# Editing a nanobody against a DNA ligase family protein

An isoleucine sits on a helix of the target, a greasy side chain among mostly polar and charged neighbours. It belongs to an ATP-dependent DNA ligase family profile domain-containing protein, and the binder facing it is a nanobody. Every structure and binding effect described here comes from computer prediction, with nothing measured at the bench.

Target sequence: MARKPTARSEFVMFDVVYEDGSQRSNRKVDADLLGGLDGDEPARAAIMEQDRAISEKSGLPPLNIKTIKRSGK

Starting nanobody: QVQLQESGGGLVQAGGSLRLSCAASGSISGIYLIGWYRQAPGKEREFVAAIINGGYTRYRDSVKGRFTISRDNAKNTVYLQMNSLKPEDTAVYYCAAFALRGGEVYDYWGQGTQVTVSS

Computed backbone of the complex, before any changes:
């Protein structure tokens, strides 16, 4: 009997510093976005899209991202 | 899956104070933002104050210096201290939470509590 593969969420966690100095830790980014020659640069765009989605639902303008880094480093 | 319960509304004279409470229960992990919105009759709902993950606070300009949002993490409760109340602060006040879950944003709302400021 062939065993069905277990579905897994593959995320990399990032910490974000915004231009006003505020921070948010452990932002999840789909690991599939990070395998290319650009390293972690696609994570900025993914986090910006998450922030835009929050802004749409909450009515609060998004903050500008200053830096990102992988959580735990 | 998040439930929000507001309390503390009522009738107060202009210049007075009220403290609103919002007790959160359920699956509260992943809440990015929790705060207060208000809606007066015939008007659109508007932002009042919020706490963002990490403790950063934001306020509507018209309430800055009069309202203070705070959080008691042990009780999973957010407070809105409203001082120097004006008749234009009259509205139903709603607690709202916005969570990131699996890359999607979910919003949760309480039932609202009436605040009436008489002149």
């Amino acid at each position: 009997m062939a065993r069905k593969p277990t579905a897994r969420s593959e995320f990399v966690m990032f910490d974000v510093v915004y231009e006003d100095g505020s921070q948010r830790s452990n932002r999840k980014v789909d690991a599939d976005l990070l395998g290319g020659l650009d390293g972690d640069e696609p994570a900025r765009a993914a986090i910006m899209e998450q922030d835009r989605a929050i802004s749409e639902k909450s009515g609060l303008p998004p903050l500008n991202i200053k830096t990102i880094k992988r959580s735990g480093k | 899956q998040v439930q929000l319960q507001e309390s503390g509304g009522g009738l107060v004279q202009a210049g007075g104070s009220l403290r609103l409470s919002c007790a959160a229960s359920g699956s509260i992990s992943g809440i990015y933002l929790i705060g207060w919105y208000r809606q007066a009759p015939g008007k659109e709902r508007e932002f009042v104050a919020a706490i963002i993950n990490g403790g950063y606070t934001r306020y509507r300009d018209s309430v800055k210096g009069r309202f203070t949002i705070s959080r008691d993490n042990a009780k999973n409760t957010v407070y809105l201290q409203m001082n120097s109340l004006k008749p234009e602060d009259t509205a139903v006040y709603y607690c709202a939470a916005f969570a990131l879950r699996g890359g999607e944003v979910y919003d949760y709302w309480g039932q609202g509590t009436q605040v009436t400021v008489s002149s």

Residues are numbered sequentially along each chain, without an antibody numbering scheme. The isoleucine is the target's I54, and the nanobody starts with Y32 from CDR1 and L100 and V105 from CDR3 against it. Nearby, binder F98 lies against target K57 and S58, binder D107 forms a salt bridge with that lysine, and binder L33 and F47 cover target L60. Each candidate is made from, and compared with, the best design so far, called the template.

## 1. G102D+V105P

With G102D+V105P, both in CDR3, predicted affinity rises. The glycine has no steady partner, whereas the aspartate rests against target F11 and forms a salt bridge with K28. The proline keeps the valine's contacts with target A53 and K57 but loses I54. Binder I31 and Y32 also gain hydrogen bonds to target R24 and D51, respectively. The new charge pair is a plausible cause, though either edit could contribute. Both enter the template.

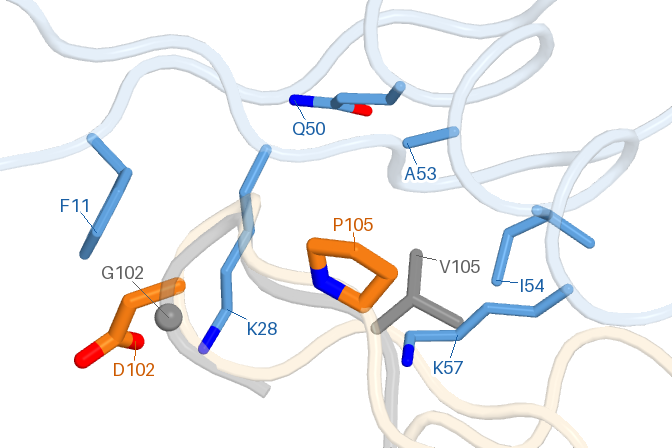
G102D and V105P near target F11, K28, A53 and K57, with old side chains gray, new ones orange and target residues blue. The close-ups each come from a single predicted structure, whose polar contacts are dashed; some don't hold up in repeat predictions, and the text doesn't count them.

## 2. G55V+L100W

G55V+L100W raises predicted affinity sharply. In CDR3, the leucine touches target Q50 and I54. Tryptophan keeps both, extends to R27 and D51, and hydrogen-bonds to the Q50 backbone, while binder Y32 lets go of D51. A broad ring with an NH donor seems well suited to this partly greasy, partly polar patch. In CDR2, the new valine only grazes target S22. Both edits are carried forward.

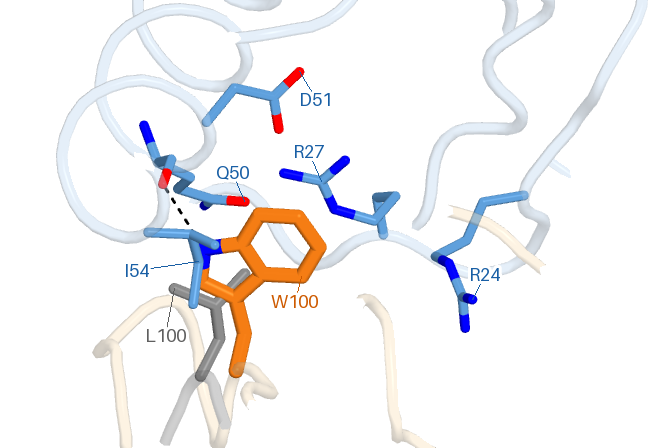
L100W among target R27, Q50, D51 and I54.

## 3. V55R+G103D

Predicted affinity holds about level with V55R+G103D. The CDR2 arginine finds no lasting partner. In CDR3, the aspartate makes fuller contact than glycine, against target F11 and Q50, but sits close to the negative charge of target D30. Packing and repulsion may cancel out. The template stays.

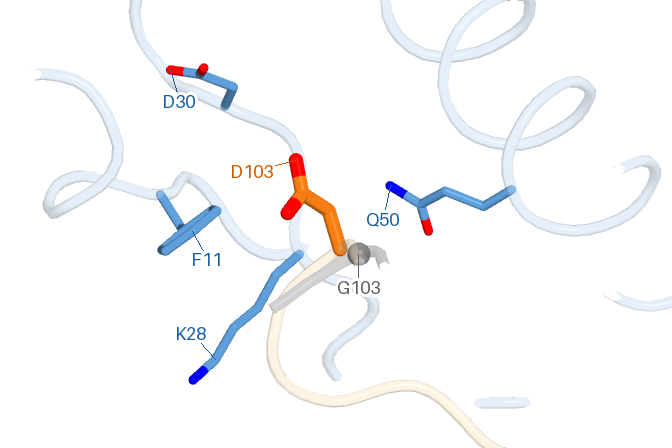
G103D beside target F11, K28, D30 and Q50.

## 4. A99L+W100L

Predicted affinity falls with A99L+W100L. Binder position 99 only brushes target I54 with either side chain. Leucine at 100 gives up target R27, D51 and the hydrogen bond to Q50, which is the likelier source of the loss. Neither edit is kept.

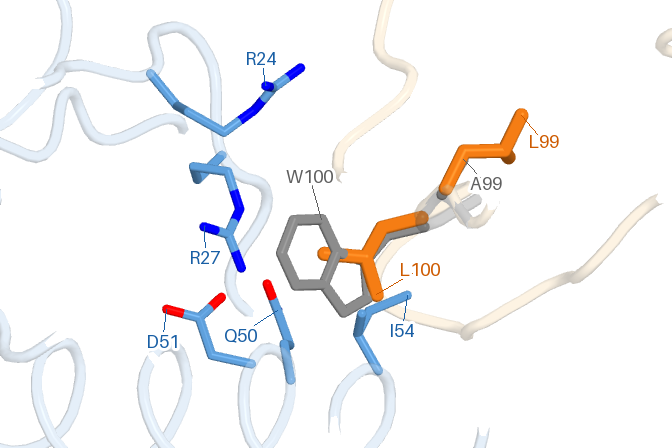
A99L and W100L near target R27, Q50, D51 and I54.

## 5. D102W+P105D

D102W+P105D sends predicted affinity far down, and the candidate is dropped. Its complex cannot be modelled reliably, so the new contacts are unknown. The edits remove the charge partner of target K28 and put an acid where proline meets target A53, I54 and K57 in the template. Either could be costly.

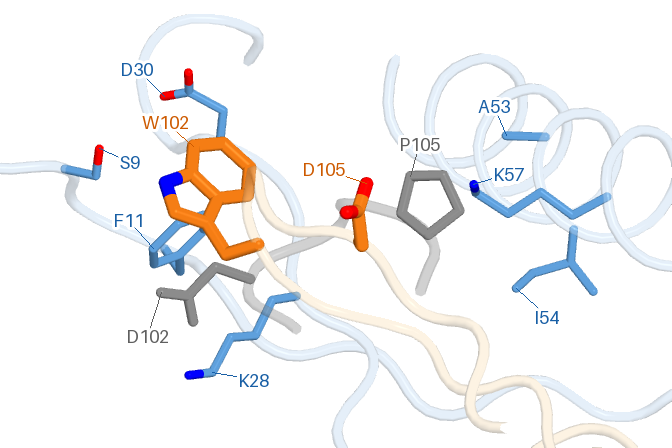
D102W and P105D laid onto the template's pose, near target F11, K28, I54 and K57.

## 6. G30S+W100L

For G30S+W100L, predicted affinity falls. Serine in CDR1 skims target R24 just as glycine does. Leucine again loses the tryptophan's hydrogen bond and its reach to target R27 and D51. Gains elsewhere, including a hydrogen bond from binder R58 to the target's P61 backbone, apparently fail to compensate, and the template stands.

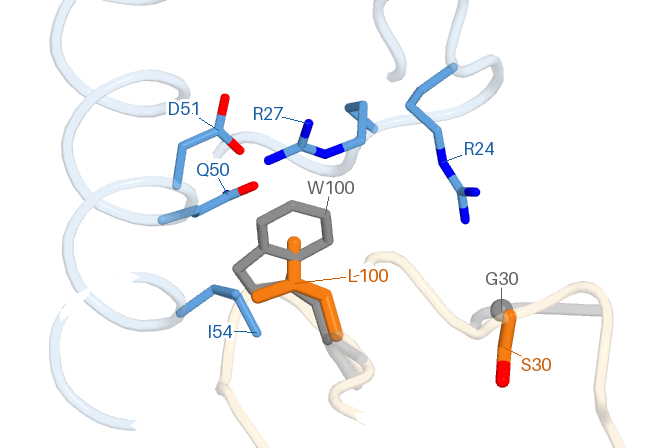
G30S and W100L with target R24, R27, Q50, D51 and I54.

## 7. I31D+W100Y

I31D+W100Y brings a steep fall in predicted affinity. Binder position 31 keeps its backbone hydrogen bond to target R24. Tyrosine at 100 lies against target Q50, A53 and I54, but misses R27, D51 and the backbone bond, and binder Y32 slips off target R24 and I54. An aromatic ring alone may be insufficient at 100, though the new CDR1 charge could share the blame. Both edits are discarded.

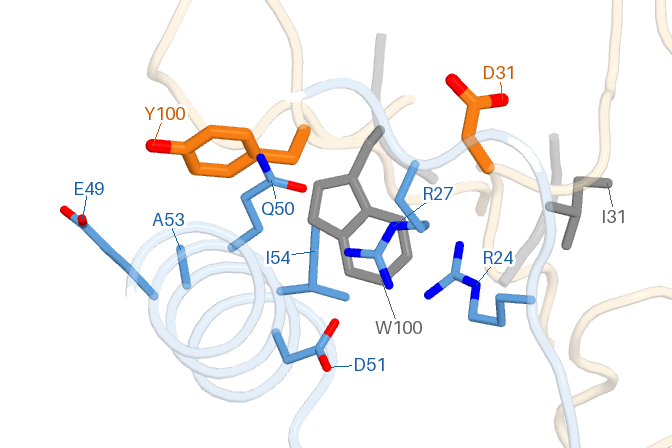
I31D and W100Y near target R24, Q50, A53 and I54.

## 8. A99E+W100L

With A99E+W100L, predicted affinity falls a long way. Leucine shows the same reduced footprint as before, and glutamate hardly reaches target I54. The drop exceeds those of the earlier W100L candidates, suggesting that a charge at 99 with no target partner adds its own cost. The template is unchanged.

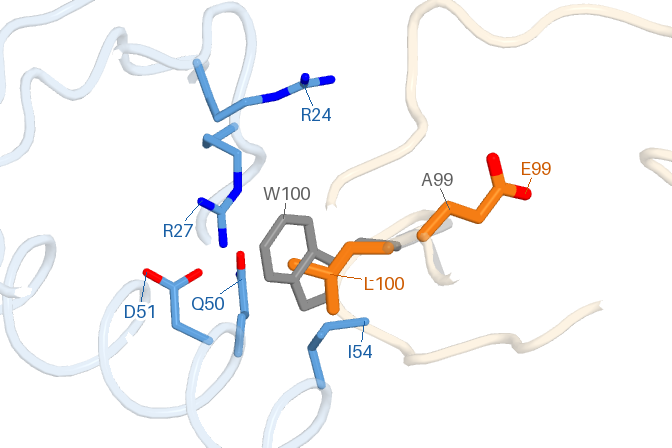
A99E and W100L beside target R27, Q50, D51 and I54.

## 9. S29T+F98L

S29T+F98L lowers predicted affinity greatly. Threonine in CDR1 loses the serine's faint touch on target R24. Leucine in CDR3 meets the same target residues as phenylalanine, I54, K57 and S58, but binder L33 and I52 come away from target L60 and L63. The larger ring may support the surrounding interface, although its effect is not isolated. Neither edit survives.

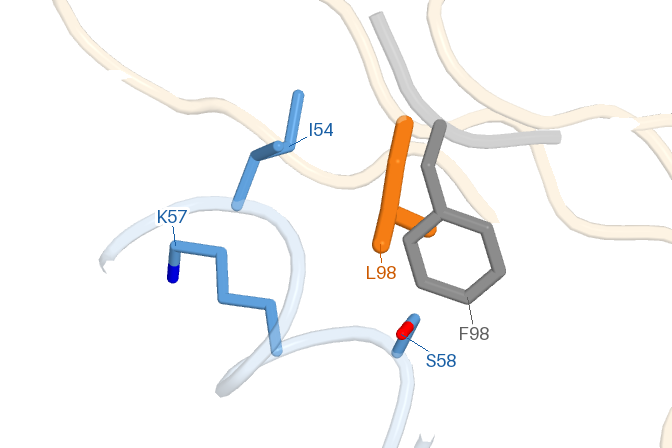
F98L against target I54, K57 and S58.

## 10. L33V+P105W

Predicted affinity plunges with L33V+P105W, so the template remains. No trustworthy binding arrangement emerges, leaving only inference. Valine in CDR1 may be too short to reach target L60 as leucine does, and tryptophan may be too bulky for the proline's place against the target helix.

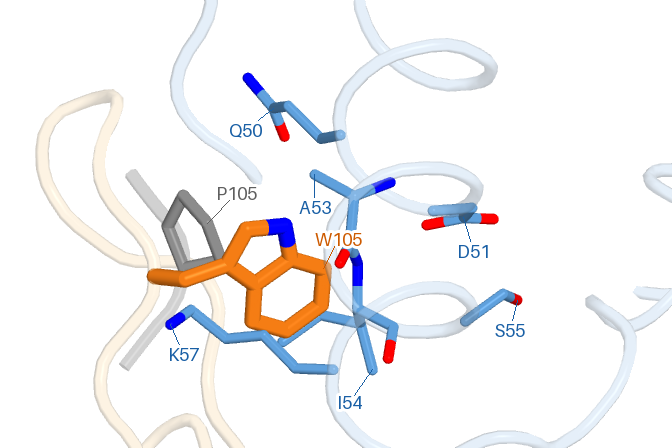
P105W laid onto the template's pose, beside target A53, I54 and K57.

## 11. I52Y+Y106W

The I52Y+Y106W candidate sees predicted affinity fall. Tyrosine in CDR2 retains the isoleucine's contact with target L63 and adds a hydrogen bond to the P61 backbone. At 106 in CDR3, either ring only skirts target I54 and K57. The contacts do not readily explain the loss, and the edits are set aside.

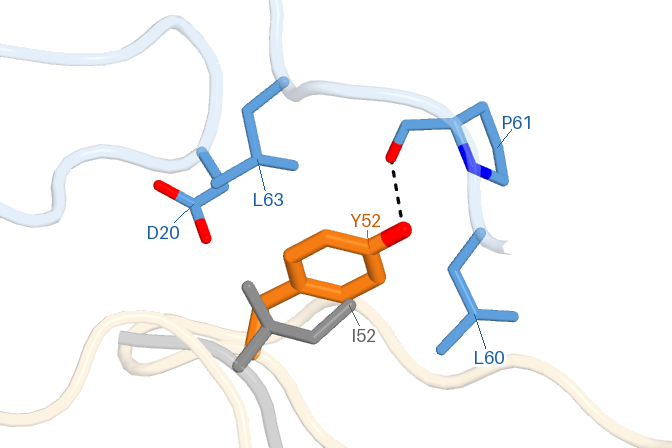
I52Y near target D20, L60, P61 and L63.

## 12. S29R+Y106H

A large fall in predicted affinity follows S29R+Y106H. Both positions are peripheral: arginine loses a light touch on target R24, and histidine just grazes K57. Yet the unedited binder W100 shifts toward target A53, losing R27, D51 and its bond to Q50. The damage may therefore be indirect, through the shape of CDR3. The template holds.

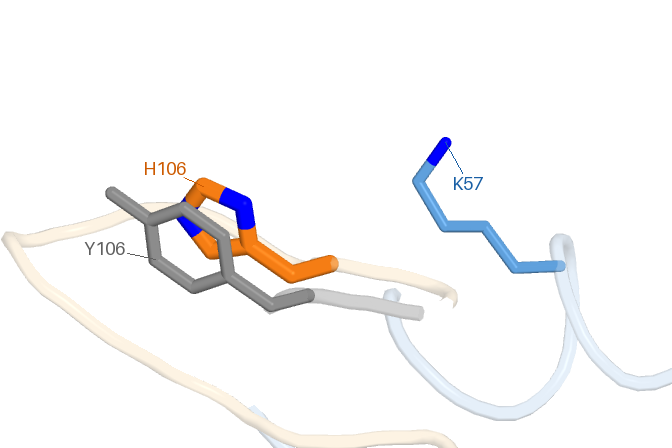
Y106H beside target K57.

## 13. F98W+Y106W

F98W+Y106W makes predicted affinity fall. Tryptophan at 98 keeps the contacts with target I54, K57 and S58, while the one at 106 has no stable partner. Binder P105 loses target I54, and binder D107 loses its salt bridge to K57, perhaps because the extra bulk displaces CDR3. Neither edit is adopted.

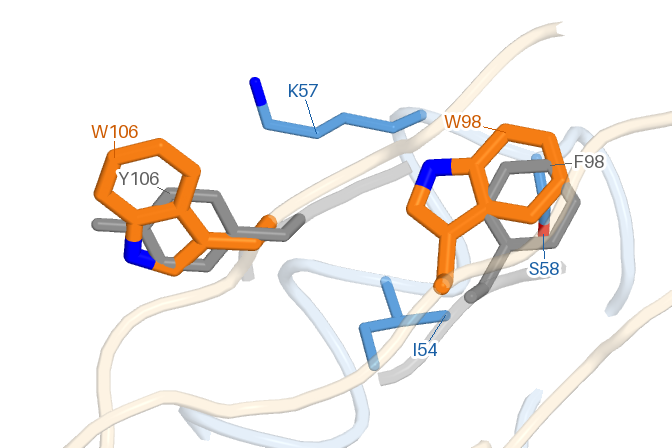
F98W and Y106W with target I54, K57 and S58.

## 14. G30W+P105A

With G30W+P105A, predicted affinity rises. Tryptophan in CDR1 only brushes target R24, as glycine does, and alanine covers the same target A53, I54 and K57 as proline. Framework R58 of the binder settles against target P61, but these small changes leave the gain largely unexplained. This candidate becomes the template.

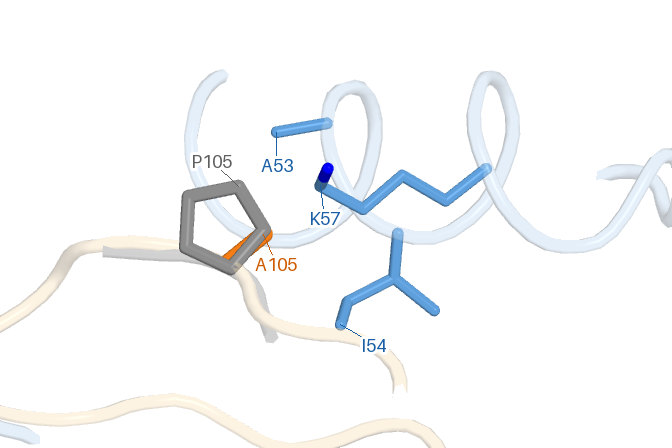
P105A against target A53, I54 and K57.

## 15. L33I+A105P

L33I+A105P leaves predicted affinity essentially unchanged. Isoleucine keeps target L60 and also reaches I54, while proline matches the alanine's contacts. This hints that either small residue serves at 105 and that G30W helped the previous candidate, though L33I could be masking a cost. The template is retained.

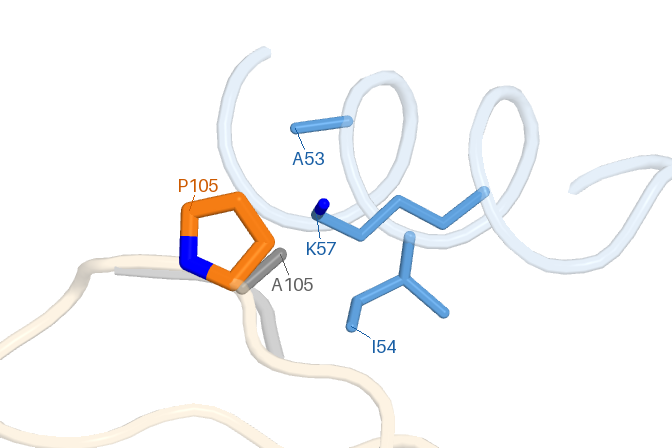
A105P against target A53, I54 and K57.

## 16. W100R+D102Q

Predicted affinity falls heavily with W100R+D102Q, and neither edit is kept. The nanobody cannot be placed on the target with confidence. Arginine would bring a positive charge near target R27, and neutral glutamine cannot form a salt bridge with target K28, so both changes plausibly hurt.

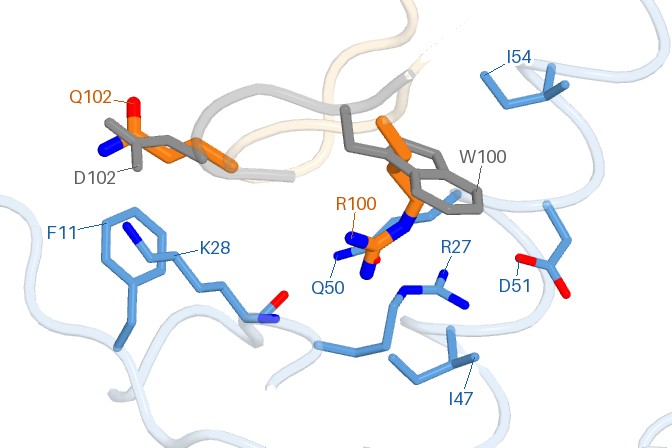
W100R and D102Q laid onto the template's pose, near target R27, K28, Q50 and D51.

## 17. N53S+D107T

N53S+D107T cuts predicted affinity severely. In CDR2, serine touches target R24 but lacks the asparagine's hydrogen bonds to S22 and R24. In CDR3, threonine gives up the salt bridge to target K57. Binder W100 also loses target R27, D51 and its backbone bond. Any of these losses could matter, and the candidate is dropped.

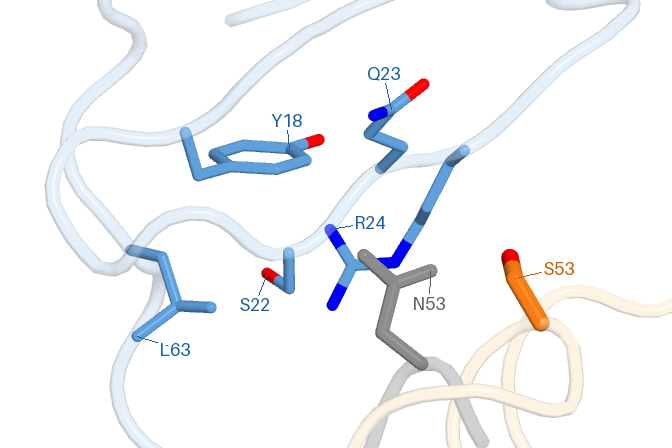
N53S near target S22, Q23 and R24.

## What this target wants

The best design overall is candidate 14, with predicted affinity far above the start and a confidently modelled interface. Relative to the starting nanobody, it carries G30W+G55V+L100W+G102D+V105A.

Final nanobody: QVQLQESGGGLVQAGGSLRLSCAASGSISWIYLIGWYRQAPGKEREFVAAIINGVYTRYRDSVKGRFTISRDNAKNTVYLQMNSLKPEDTAVYYCAAFAWRDGEAYDYWGQGTQVTVSS

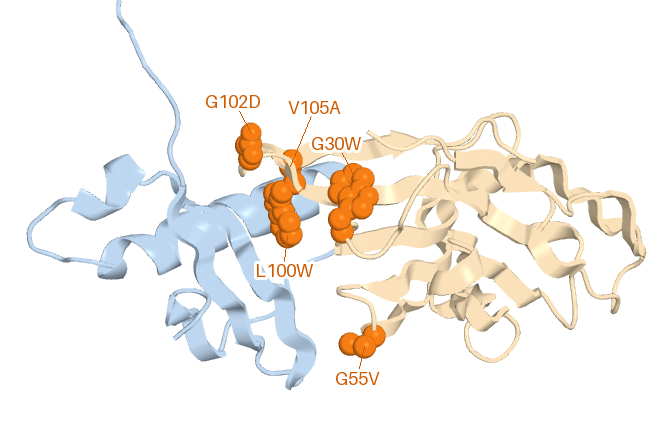
The final complex, with the target pale blue, the binder pale orange and side chains that differ from the start as orange spheres.

Because edits come in pairs, lessons about single positions are inferences. The predictions most consistently favor tryptophan at binder position 100, spanning target R27, Q50, D51 and I54 and bonding to the helix backbone. Along the same helix, they favor phenylalanine at 98 and a compact alanine or proline at 105. Aspartates at 102 and 107 pair with target K28 and K57.

Outside CDR3, the favored design uses binder N53 to hydrogen-bond with target S22 and R24, and binder Y37 to reach the S58 backbone. Binder Y32 lies on target R24 and I54, while binder L33, F47, I52 and Y56 offer hydrophobic surface to target L60 and L63.

The predictions argue against replacing binder W100, removing either salt bridge, and placing an acid at 99 or an acid or large ring at 105. They also favor leaving Y106 alone, since even a residue that scarcely meets the target may help hold CDR3 in place.